# Side-chain replacements in an antibody against ParM

The target is the chromosome segregation protein ParM from Enterobacteriaceae, possibly a single domain of it. The site spans several helical stretches, a connecting loop and the acidic C-terminal tail.

Target sequence: MNNANMLEDGTEHRLERFSRIQKDALVLLLLCKEKGTAIVPFTRLLGFINSVPDCQVVAESNLRKSLKTLQQNGYVWKYRNKNDLTVSFELTSSGELQATSFRVRRLEAWGQADE

Starting antibody Fv: VH: QVQLVQSGAEVKKPGSSVKVSCKASGGTFSKLTISWVRQAPGQGLEYLGWINLKYDIIKYNEKFKGRVTITADKSTSTAYMELSSLRSEDTAVYYCARIATYSRNRPYFSYWGQGTMVTVSS VL: DVVMTQSPLSLPVTLGQPASISCRSSQSDIAIWLYGGFHWFQQRPGQSPRRLIYKISNRDSGVPDRFSGSGSGTDFTLKISRVEAEDVGVYYCMQNLQGSSTFGQGTKLEIK

Modelled complex:
């Protein structure tokens, strides 16, 4: 278990409402948006999440379930390309605020941010 | 705007301890992350640890575990790094720095103290 | 456990010519983005270090646009498009991952 997850899980009530996969997905979408790609294919998100070394591989079904929950609660938009049926995701305004909060908290816990 | 001013040079005997201070001015100290880095003569930079003053989180480089103690006094806006059981290879310039990549409510600036030379000689 | 290999360690350059400095990390750019940071520092002779680039590719305030940073996978690069006399010094990459920071060995840039 990663020490970052324990610190984040122990710091605020809304950590109890979000899984690790949900937090990672939101933060990744935020970073992609900062680099100019606001709409991100599902397969790309799965690849990014599974690029973290020494962590359990995240199954496709678990990421789909996590993204479905985020969509249903208004944190991401879901898009489907009619030609190739790829599914992509984009932060909503609420999703961006939440992703920013998670990212700032992670950066502070890692000595990479302050106020 | 924010400045980090460090204590003066020190000459120490092997086996003793040194405590370097780092006073912040021109900002809100209690919300900063302060990092400590050293540089032996002619060598590269080596990270020692950091303290986040908002959450009172301290993290050390495991190479120095047990010998480095990082503290802060919010009333004087001063961070401290103490290195114990000094050896000749601990001779170095010791820096405090603010190297965080994000600041919530103001323009972000990275800045380093002027350095504190610590010489360990027999 | 994180290994950072910086190259070259010595870089003589003719004024006005480009320079390129590399760091290879054992960790991918995505892991660093999720759990840390990757930065470039300059130390001019007799001075404290200063940060040039933060979060792989973002220039700090006051850093000339001839400096650029990039990274993909485990490979990170600092480029100077046209070296000037004031660029003499030692350049360090630094990675933070989950609160643990590691510097590269440094690259000494000199004018031929």
């Amino acid at each position: 278990m990663n020490n970052a997850n324990m610190l984040e899980d122990g710091t605020e009530h809304r950590l109890e409402r979000f899984s690790r996969i949900q937090k990672d997905a939101l933060v990744l979408l935020l970073l992609c948006k900062e680099k100019g790609t606001a709409i991100v294919p599902f397969t790309r998100l799965l690849g990014f999440i599974n690029s973290v070394p020494d962590c359990q591989v995240v199954a496709e079904s678990n990421l789909r379930k996590s993204l479905k929950t985020l969509q249903q609660n208004g944190y991401v938009w879901k898009y489907r390309n009619k030609n190739d049926l790829t599914v992509s995701f984009e932060l909503t305004s609420s999703g961006e605020l939440q992703a920013t909060s998670f990212r700032v908290r992670r950066l502070e816990a890692w000595g990479q941010a302050d106020e | 705007q924010v400045q980090l001013v460090q204590s003066g040079a020190e000459v120490k005997k092997p086996g003793s301890s040194v405590k370097v201070s780092c006073k912040a001015s021109g900002g809100t100290f209690s919300k900063l992350t302060i990092s400590w880095v050293r540089q032996a003569p002619g060598q590269g930079l080596e990270y020692l640890g950091w303290i986040n003053l908002k959450y009172d989180i301290i993290k050390y480089n495991e190479k120095f575990k047990g010998r480095v103690t990082i503290t802060a006094d919010k009333s004087t806006s001063t961070a401290y790094m103490e290195l114990s059981s000094l050896r000749s290879e601990d001779t170095a310039v010791y820096y405090c720095a603010r190297i965080a990549t994000y600041s919530r409510n103001r323009p972000y600036f990275s800045y380093w103290g002027q350095g504190t030379m610590v010489t360990v000689s027999s | 456990d994180v290994v950072m290999t910086q190259s070259p360690l010595s870089l003589p350059v003719t004024l006005g010519q480009p320079a390129s400095i590399s760091c290879r990390s054992s960790q991918s750019d995505i892991a660093i983005w999720l759990y840390g940071g990757f930065h470039w520092f300059q130390q001019r002779p007799g001075q404290s270090p200063r940060r040039l680039i933060y979060k792989i590719s973002n220039r700090d305030s006051g850093v000339p646009d001839r400096f650029s940073g990039s990274g993909s996978g485990t490979d990170f690069t600092l480029k100077i498009s046209r070296v000037e006399a004031e660029d003499v010094g030692v350049y360090y990459c630094m990675q933070n991952l989950q609160g643990s920071s590691t510097f590269g060995q440094g690259t000494k840039l000199e004018i031929k």

Every statement about binding here comes from computed structure predictions, not from measurement. Binder residues are marked heavy or light, and numbering is sequential along each chain rather than following an antibody scheme. Each trial modifies the running best, initially the starting design, and is compared with it.

## 1. Light position 96

Does light Asn96Lys improve binding, or is it a liability? It is a predicted liability. In CDR-L3, the asparagine hydrogen-bonds to the backbone of target Trp110 and rests against target Gln112. With lysine, no reliable pose emerges, perhaps because a long, charged side chain fits this spot poorly. Asparagine stays.

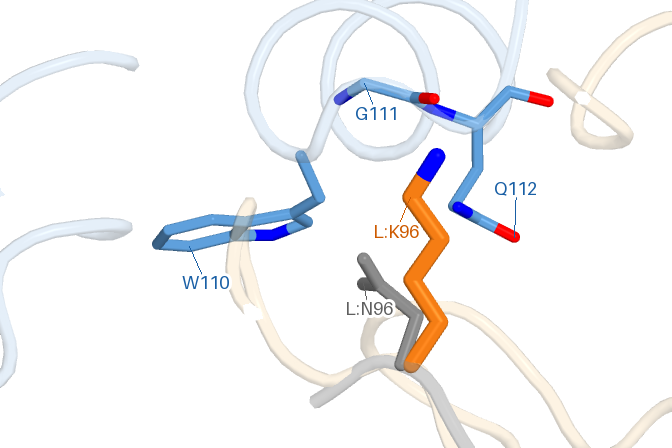
Light Asn96Lys overlaid on the earlier pose, with the old side chain gray, the new one orange, and target Trp110, Gly111 and Gln112 blue. The close-ups each come from a single predicted structure, whose polar contacts are dashed; the text counts only contacts that most of the models share.

## 2. Light position 33

Is it true that light Trp33Lys would impair recognition of the target? Yes, modelled recognition suffers. This CDR-L1 tryptophan lies against target Leu31, and the lysine variant cannot be placed with confidence. A charged group is probably a poor partner for leucine. The starting design stands.

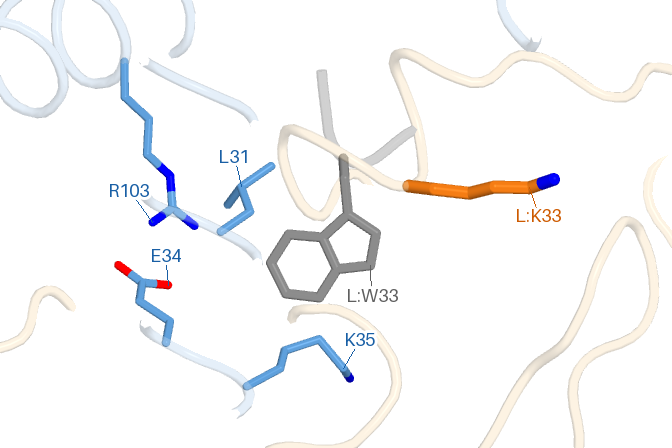
Light Trp33Lys overlaid on the earlier pose, near target Leu31, Glu34, Lys35 and Arg103.

## 3. Light positions 34 and 98

After light Leu34Phe + Gln98Lys, does the antibody bind more or less avidly? More avidly, the prediction suggests. Light Phe34 keeps leucine's contacts with target Val27 and Leu28 and adds Asp24 and Val52. Light Lys98 leans on target Trp110, as glutamine does.

Nearby, light Tyr35 trades hydrogen bonds with target Arg20 and Asp24 for one to the backbone of target Pro53. The larger ring may cover this mostly nonpolar patch better, but neither replacement can take sole credit. Both enter the running best.

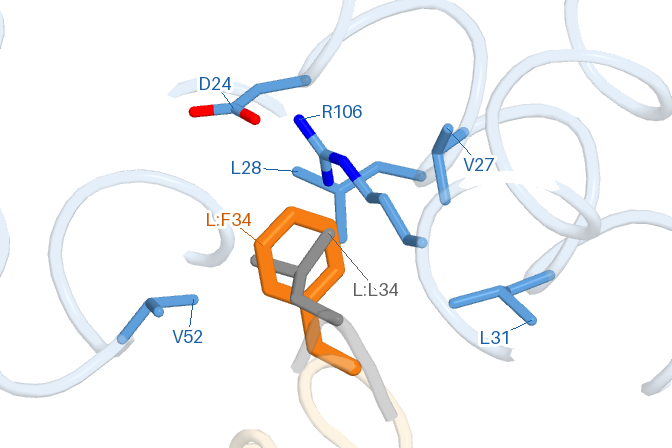
Light Leu34Phe among target Asp24, Val27, Leu28 and Val52.

## 4. Heavy position 98

With heavy Arg98Val, is binding tightened or loosened? Seemingly neither, as computed. The CDR-H3 arginine forms a salt bridge with target Asp114, which valine hardly reaches. New contacts from heavy Ala100 to target Asp114 and heavy Asn105 to target Glu115 may compensate. The running best keeps arginine.

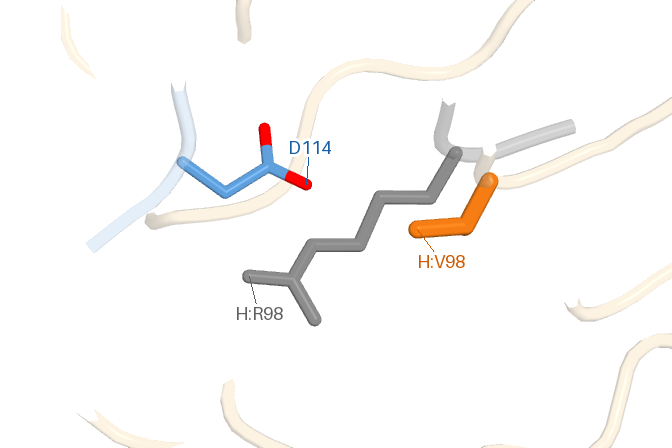
Heavy Arg98Val beside target Asp114.

## 5. Heavy position 52

Is heavy Asn52Lys an improvement or a liability? It is a liability for predicted binding. The CDR-H2 asparagine only grazes target Glu108 and Ala113, whereas lysine packs against the first and hydrogen-bonds to the backbone of the second. However, heavy Lys31 loses its salt bridge to target Glu115, and heavy Trp50 loses contact with target Ala109. These losses may outweigh the gain, and the replacement is dropped.

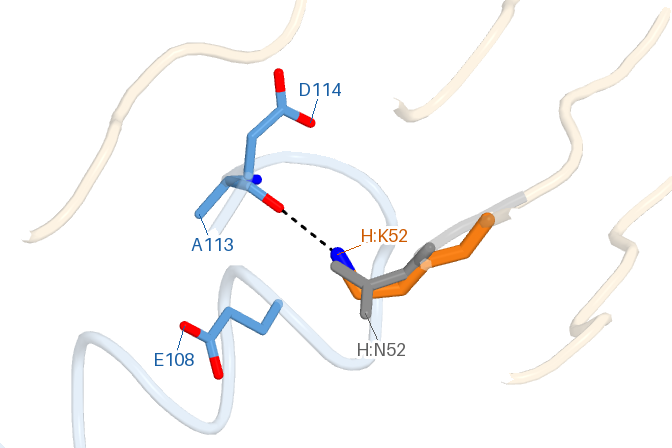
Heavy Asn52Lys with target Glu108, Ala113 and Asp114.

## 6. Heavy positions 55 and 99

Would heavy Tyr55Gln + Ile99Thr impair recognition? Yes, and severely, by prediction. Heavy Tyr55 packs against and hydrogen-bonds to target Arg105 and Glu108, while heavy Ile99 has no lasting target contact. The variant yields no dependable pose. Losing the ring or disturbing CDR-H3 could be responsible, but the effects cannot be separated. Neither replacement is kept.

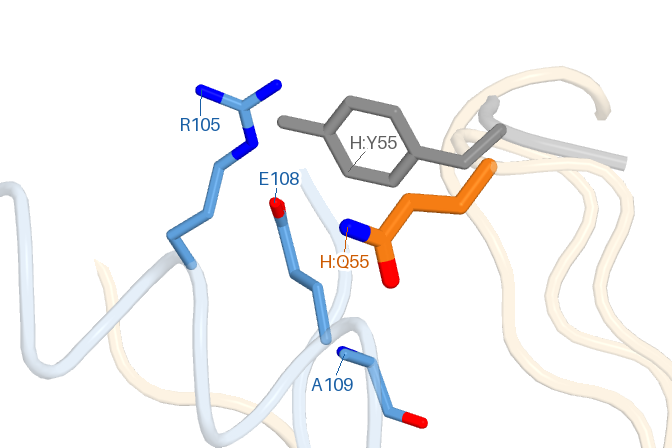
Heavy Tyr55Gln overlaid on the earlier pose, near target Arg105, Glu108 and Ala109.

## 7. Light position 37

Does light Gly37Pro make binding more or less avid? Far less avid, according to the prediction. The glycine makes no consistent target contact and the variant has no trustworthy pose, so contacts do not explain the result. Proline may forbid a backbone shape that CDR-L1 needs. Glycine stays.

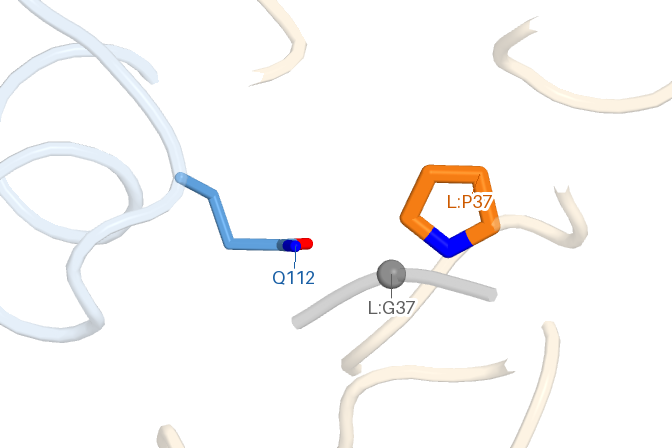
Light Gly37Pro with target Gln112.

## 8. Light position 31

Does light Ala31Trp tighten or loosen binding? It loosens it, by the look of the model. Alanine touches target Pro53, while tryptophan reaches target Leu28, Ser51 and Val52 instead. Light Tyr35 also loses its packing and backbone hydrogen bond with target Pro53, suggesting that the added bulk unsettles a neighbour. Alanine is retained.

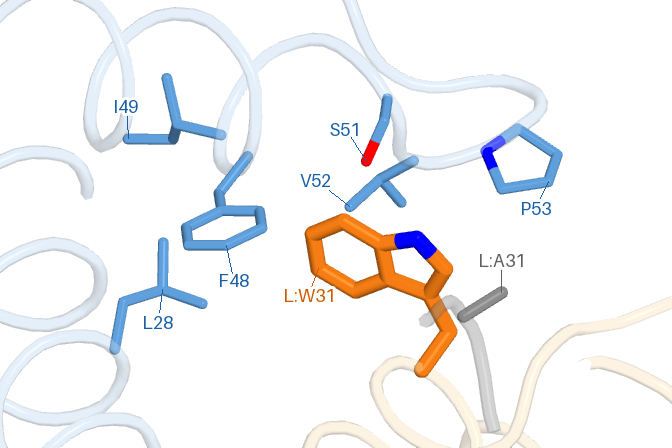
Light Ala31Trp among target Leu28, Ser51, Val52 and Pro53.

## 9. Heavy positions 55 and 104

Does heavy Tyr55Trp + Arg104Thr help binding, or is it a liability? It is a large predicted liability. In the running best, heavy Tyr55 hydrogen-bonds to target Arg105 and Glu108, while heavy Arg104 only brushes target Thr100 and Val104. The variant cannot be positioned reliably. Losing the tyrosine hydroxyl may matter, though either replacement could be at fault. Both are discarded.

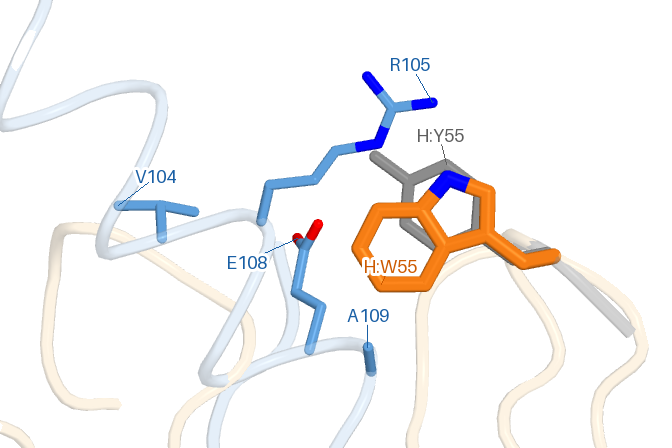
Heavy Tyr55Trp overlaid on the earlier pose, near target Val104, Arg105, Glu108 and Ala109.

## 10. Light position 33

Is it true that light Trp33Thr would weaken recognition? Yes, predicted recognition falls sharply. The tryptophan now contacts target Leu31 and Lys35, and threonine leaves the pose uncertain. A short, partly polar side chain probably offers this helix too little nonpolar surface. The running best is unchanged.

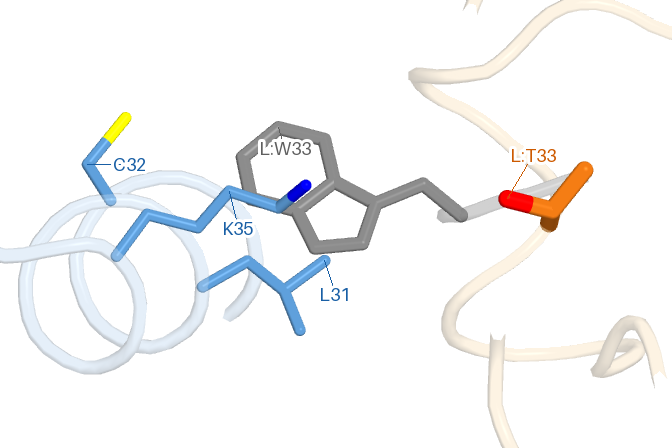
Light Trp33Thr overlaid on the earlier pose, near target Leu31, Cys32 and Lys35.

## 11. Heavy position 103

After heavy Ser103Arg, is the target bound more or less avidly? Less avidly, as modelled. Serine scarcely meets target Asp114, while arginine forms a salt bridge with target Glu108 and hydrogen-bonds to the backbone of target Asp114 and Glu115. Yet light Tyr35 again loses its hold on target Pro53, which may cost more than the new bonds provide. Serine stays.

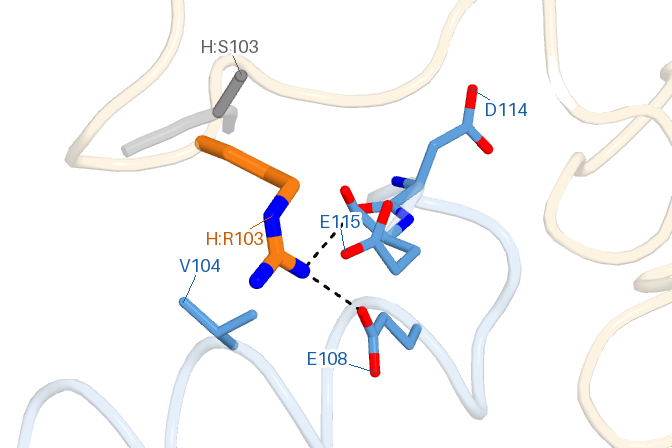
Heavy Ser103Arg with target Val104, Glu108, Asp114 and Glu115.

## 12. Light position 55

With light Lys55Glu, is binding tightened or loosened? Tightened, the prediction indicates. This CDR-L2 lysine puts a positive charge near target Arg103, and glutamate turns that pairing into a salt bridge. The benefit apparently exceeds any repulsion from nearby target Glu34. Light Glu55 joins the running best.

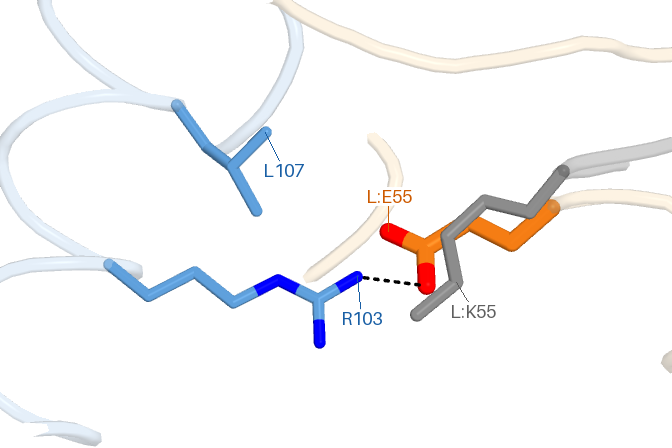
Light Lys55Glu beside target Arg103 and Leu107.

## 13. Light position 33

Does light Trp33Leu improve binding, or is it a liability? It improves predicted binding. In the running best, tryptophan rests on target Lys35, whereas leucine settles against target Leu31. Light Asp29 gains a salt bridge to target Lys35, light Ile30 packs against that same lysine, and light Phe34 reaches target Leu31.

Taken with the lysine and threonine variants, this suggests the position suits a nonpolar side chain large enough to reach the helix but small enough to leave its neighbours room. Leucine is carried forward.

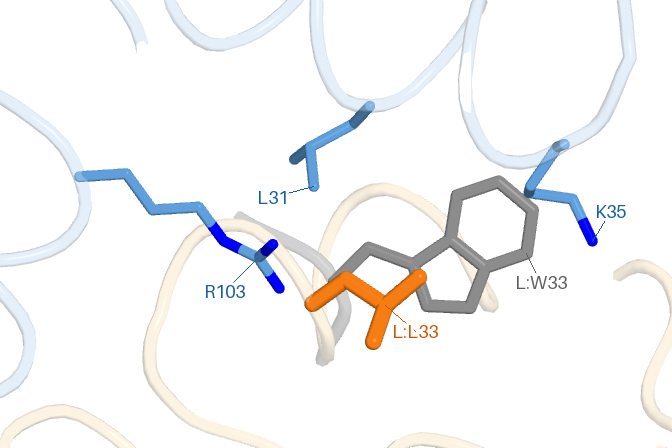
Light Trp33Leu with target Leu31, Lys35 and Arg103.

## 14. Heavy position 101

Would recognition be impaired by heavy Thr101Asp? Yes, it is expected to be. Both residues make a backbone-to-backbone hydrogen bond with target Gln112, and aspartate adds packing there, so the contacts leave the decline unexplained. A negative charge may be unwelcome near the acidic tail. Threonine stays.

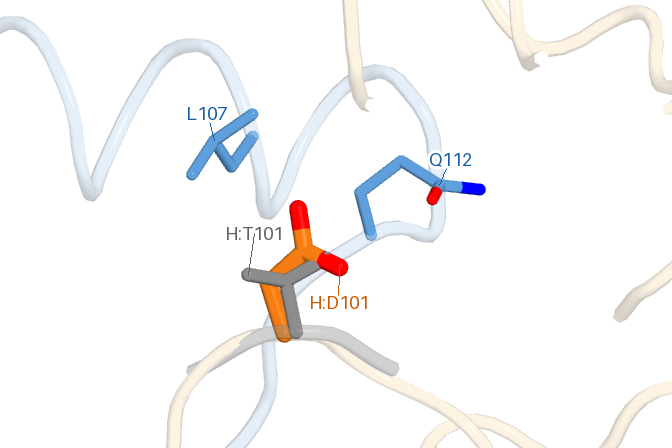
Heavy Thr101Asp beside target Leu107 and Gln112.

## 15. Light position 98

After light Lys98Asn, does the antibody bind more or less avidly? Less avidly, it seems from the model. Lysine lies against target Trp110, while asparagine hydrogen-bonds to it instead, and heavy Thr33 loses its packing against target Asp114. The indole ring may be better served by a long side chain than by a short polar one. Lysine is kept.

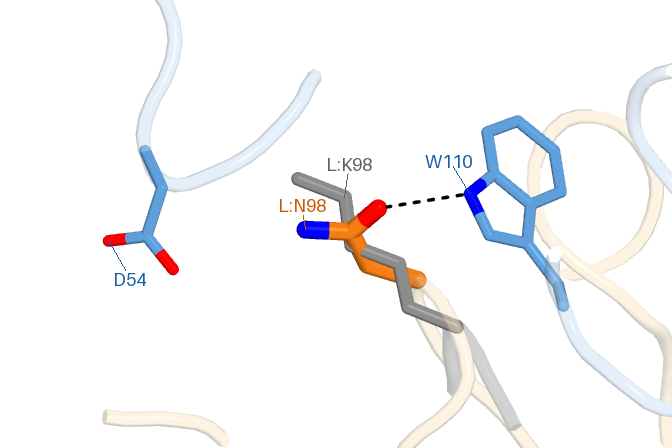
Light Lys98Asn with target Asp54 and Trp110.

## 16. Light position 29

Does light Asp29Glu tighten or loosen the hold on the target? It tightens it, in the computed complex. Both acids form a salt bridge with target Lys35, so the contacts give no clear reason, though glutamate's extra reach may ease the geometry. The gain comes despite light Lys98 nearing the like-charged target Arg20 and light Tyr35 leaving target Trp110. Glutamate is carried forward.

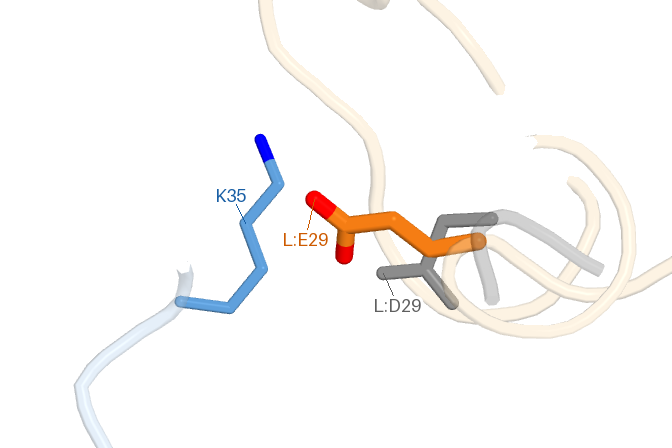
Light Asp29Glu beside target Lys35.

## 17. Light position 99

Is light Gly99Ile an aid to binding or a liability? The prediction makes it a liability. Glycine hardly contacts target Trp110, and isoleucine packs against it. Although CDR-L1 gains some contacts, light Ile30 parts from target Cys32 and Lys35, and light His39 loses its hydrogen bond to target Gln112. The added bulk may shift the light chain's fit. Glycine stays.

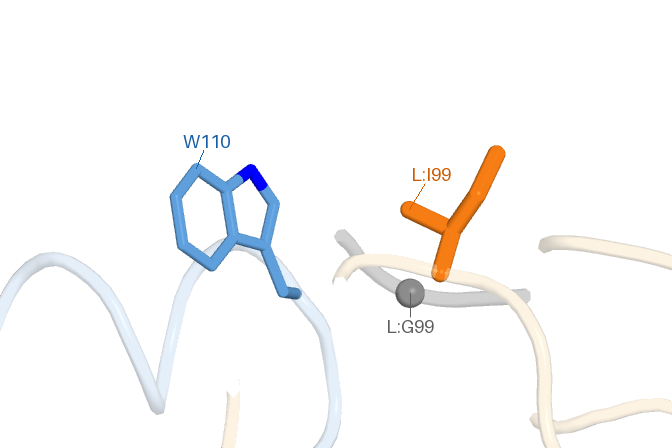
Light Gly99Ile beside target Trp110.

## What the target wants from a binder

The overall best is the design from trial 16, carrying light Asp29Glu + Trp33Leu + Leu34Phe + Lys55Glu + Gln98Lys. Its predicted binding is far better than the starting design's, and its interface is modelled with confidence.

Final sequence: VH: QVQLVQSGAEVKKPGSSVKVSCKASGGTFSKLTISWVRQAPGQGLEYLGWINLKYDIIKYNEKFKGRVTITADKSTSTAYMELSSLRSEDTAVYYCARIATYSRNRPYFSYWGQGTMVTVSS VL: DVVMTQSPLSLPVTLGQPASISCRSSQSEIAILFYGGFHWFQQRPGQSPRRLIYEISNRDSGVPDRFSGSGSGTDFTLKISRVEAEDVGVYYCMQNLKGSSTFGQGTKLEIK

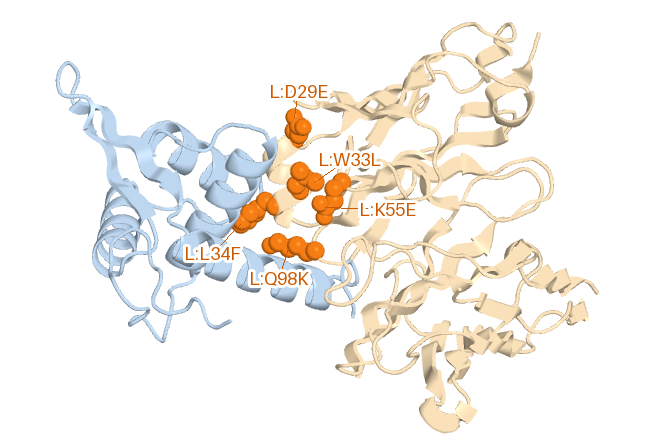
The whole final complex, with the target pale blue, the binder pale orange and side chains that differ from the start as orange spheres.

The predictions favor a heavy chain that holds the target's C-terminal end. Heavy Lys31 and Lys54 supply positive charge for target Glu115, heavy Trp50 covers target Ala109 to Gly111, and heavy Tyr55 offers a ring and a hydrogen bond to target Glu108. Heavy Thr101 and Tyr102 pair backbone to backbone with the tail, while heavy Arg98's salt bridge appears dispensable.

On the light chain, they favor nonpolar side chains against the helix bearing target Val27, Leu28 and Leu31, supplied by light Ile30, Leu33 and Phe34. Glutamates at light 29 and 55 complement target Lys35 and Arg103. Polar light His39 and Asn96 meet target Gln112, and a long side chain at light 98 lies against target Trp110.

They disfavor lysine or threonine at light 33, proline at light 37, lysine at light 96, aspartate at heavy 101, and both paired replacements that remove heavy Tyr55. They also weigh against the larger side chains tried at light 31 and 99 and heavy 52 and 103, each of which gains local contacts while established ones are lost elsewhere.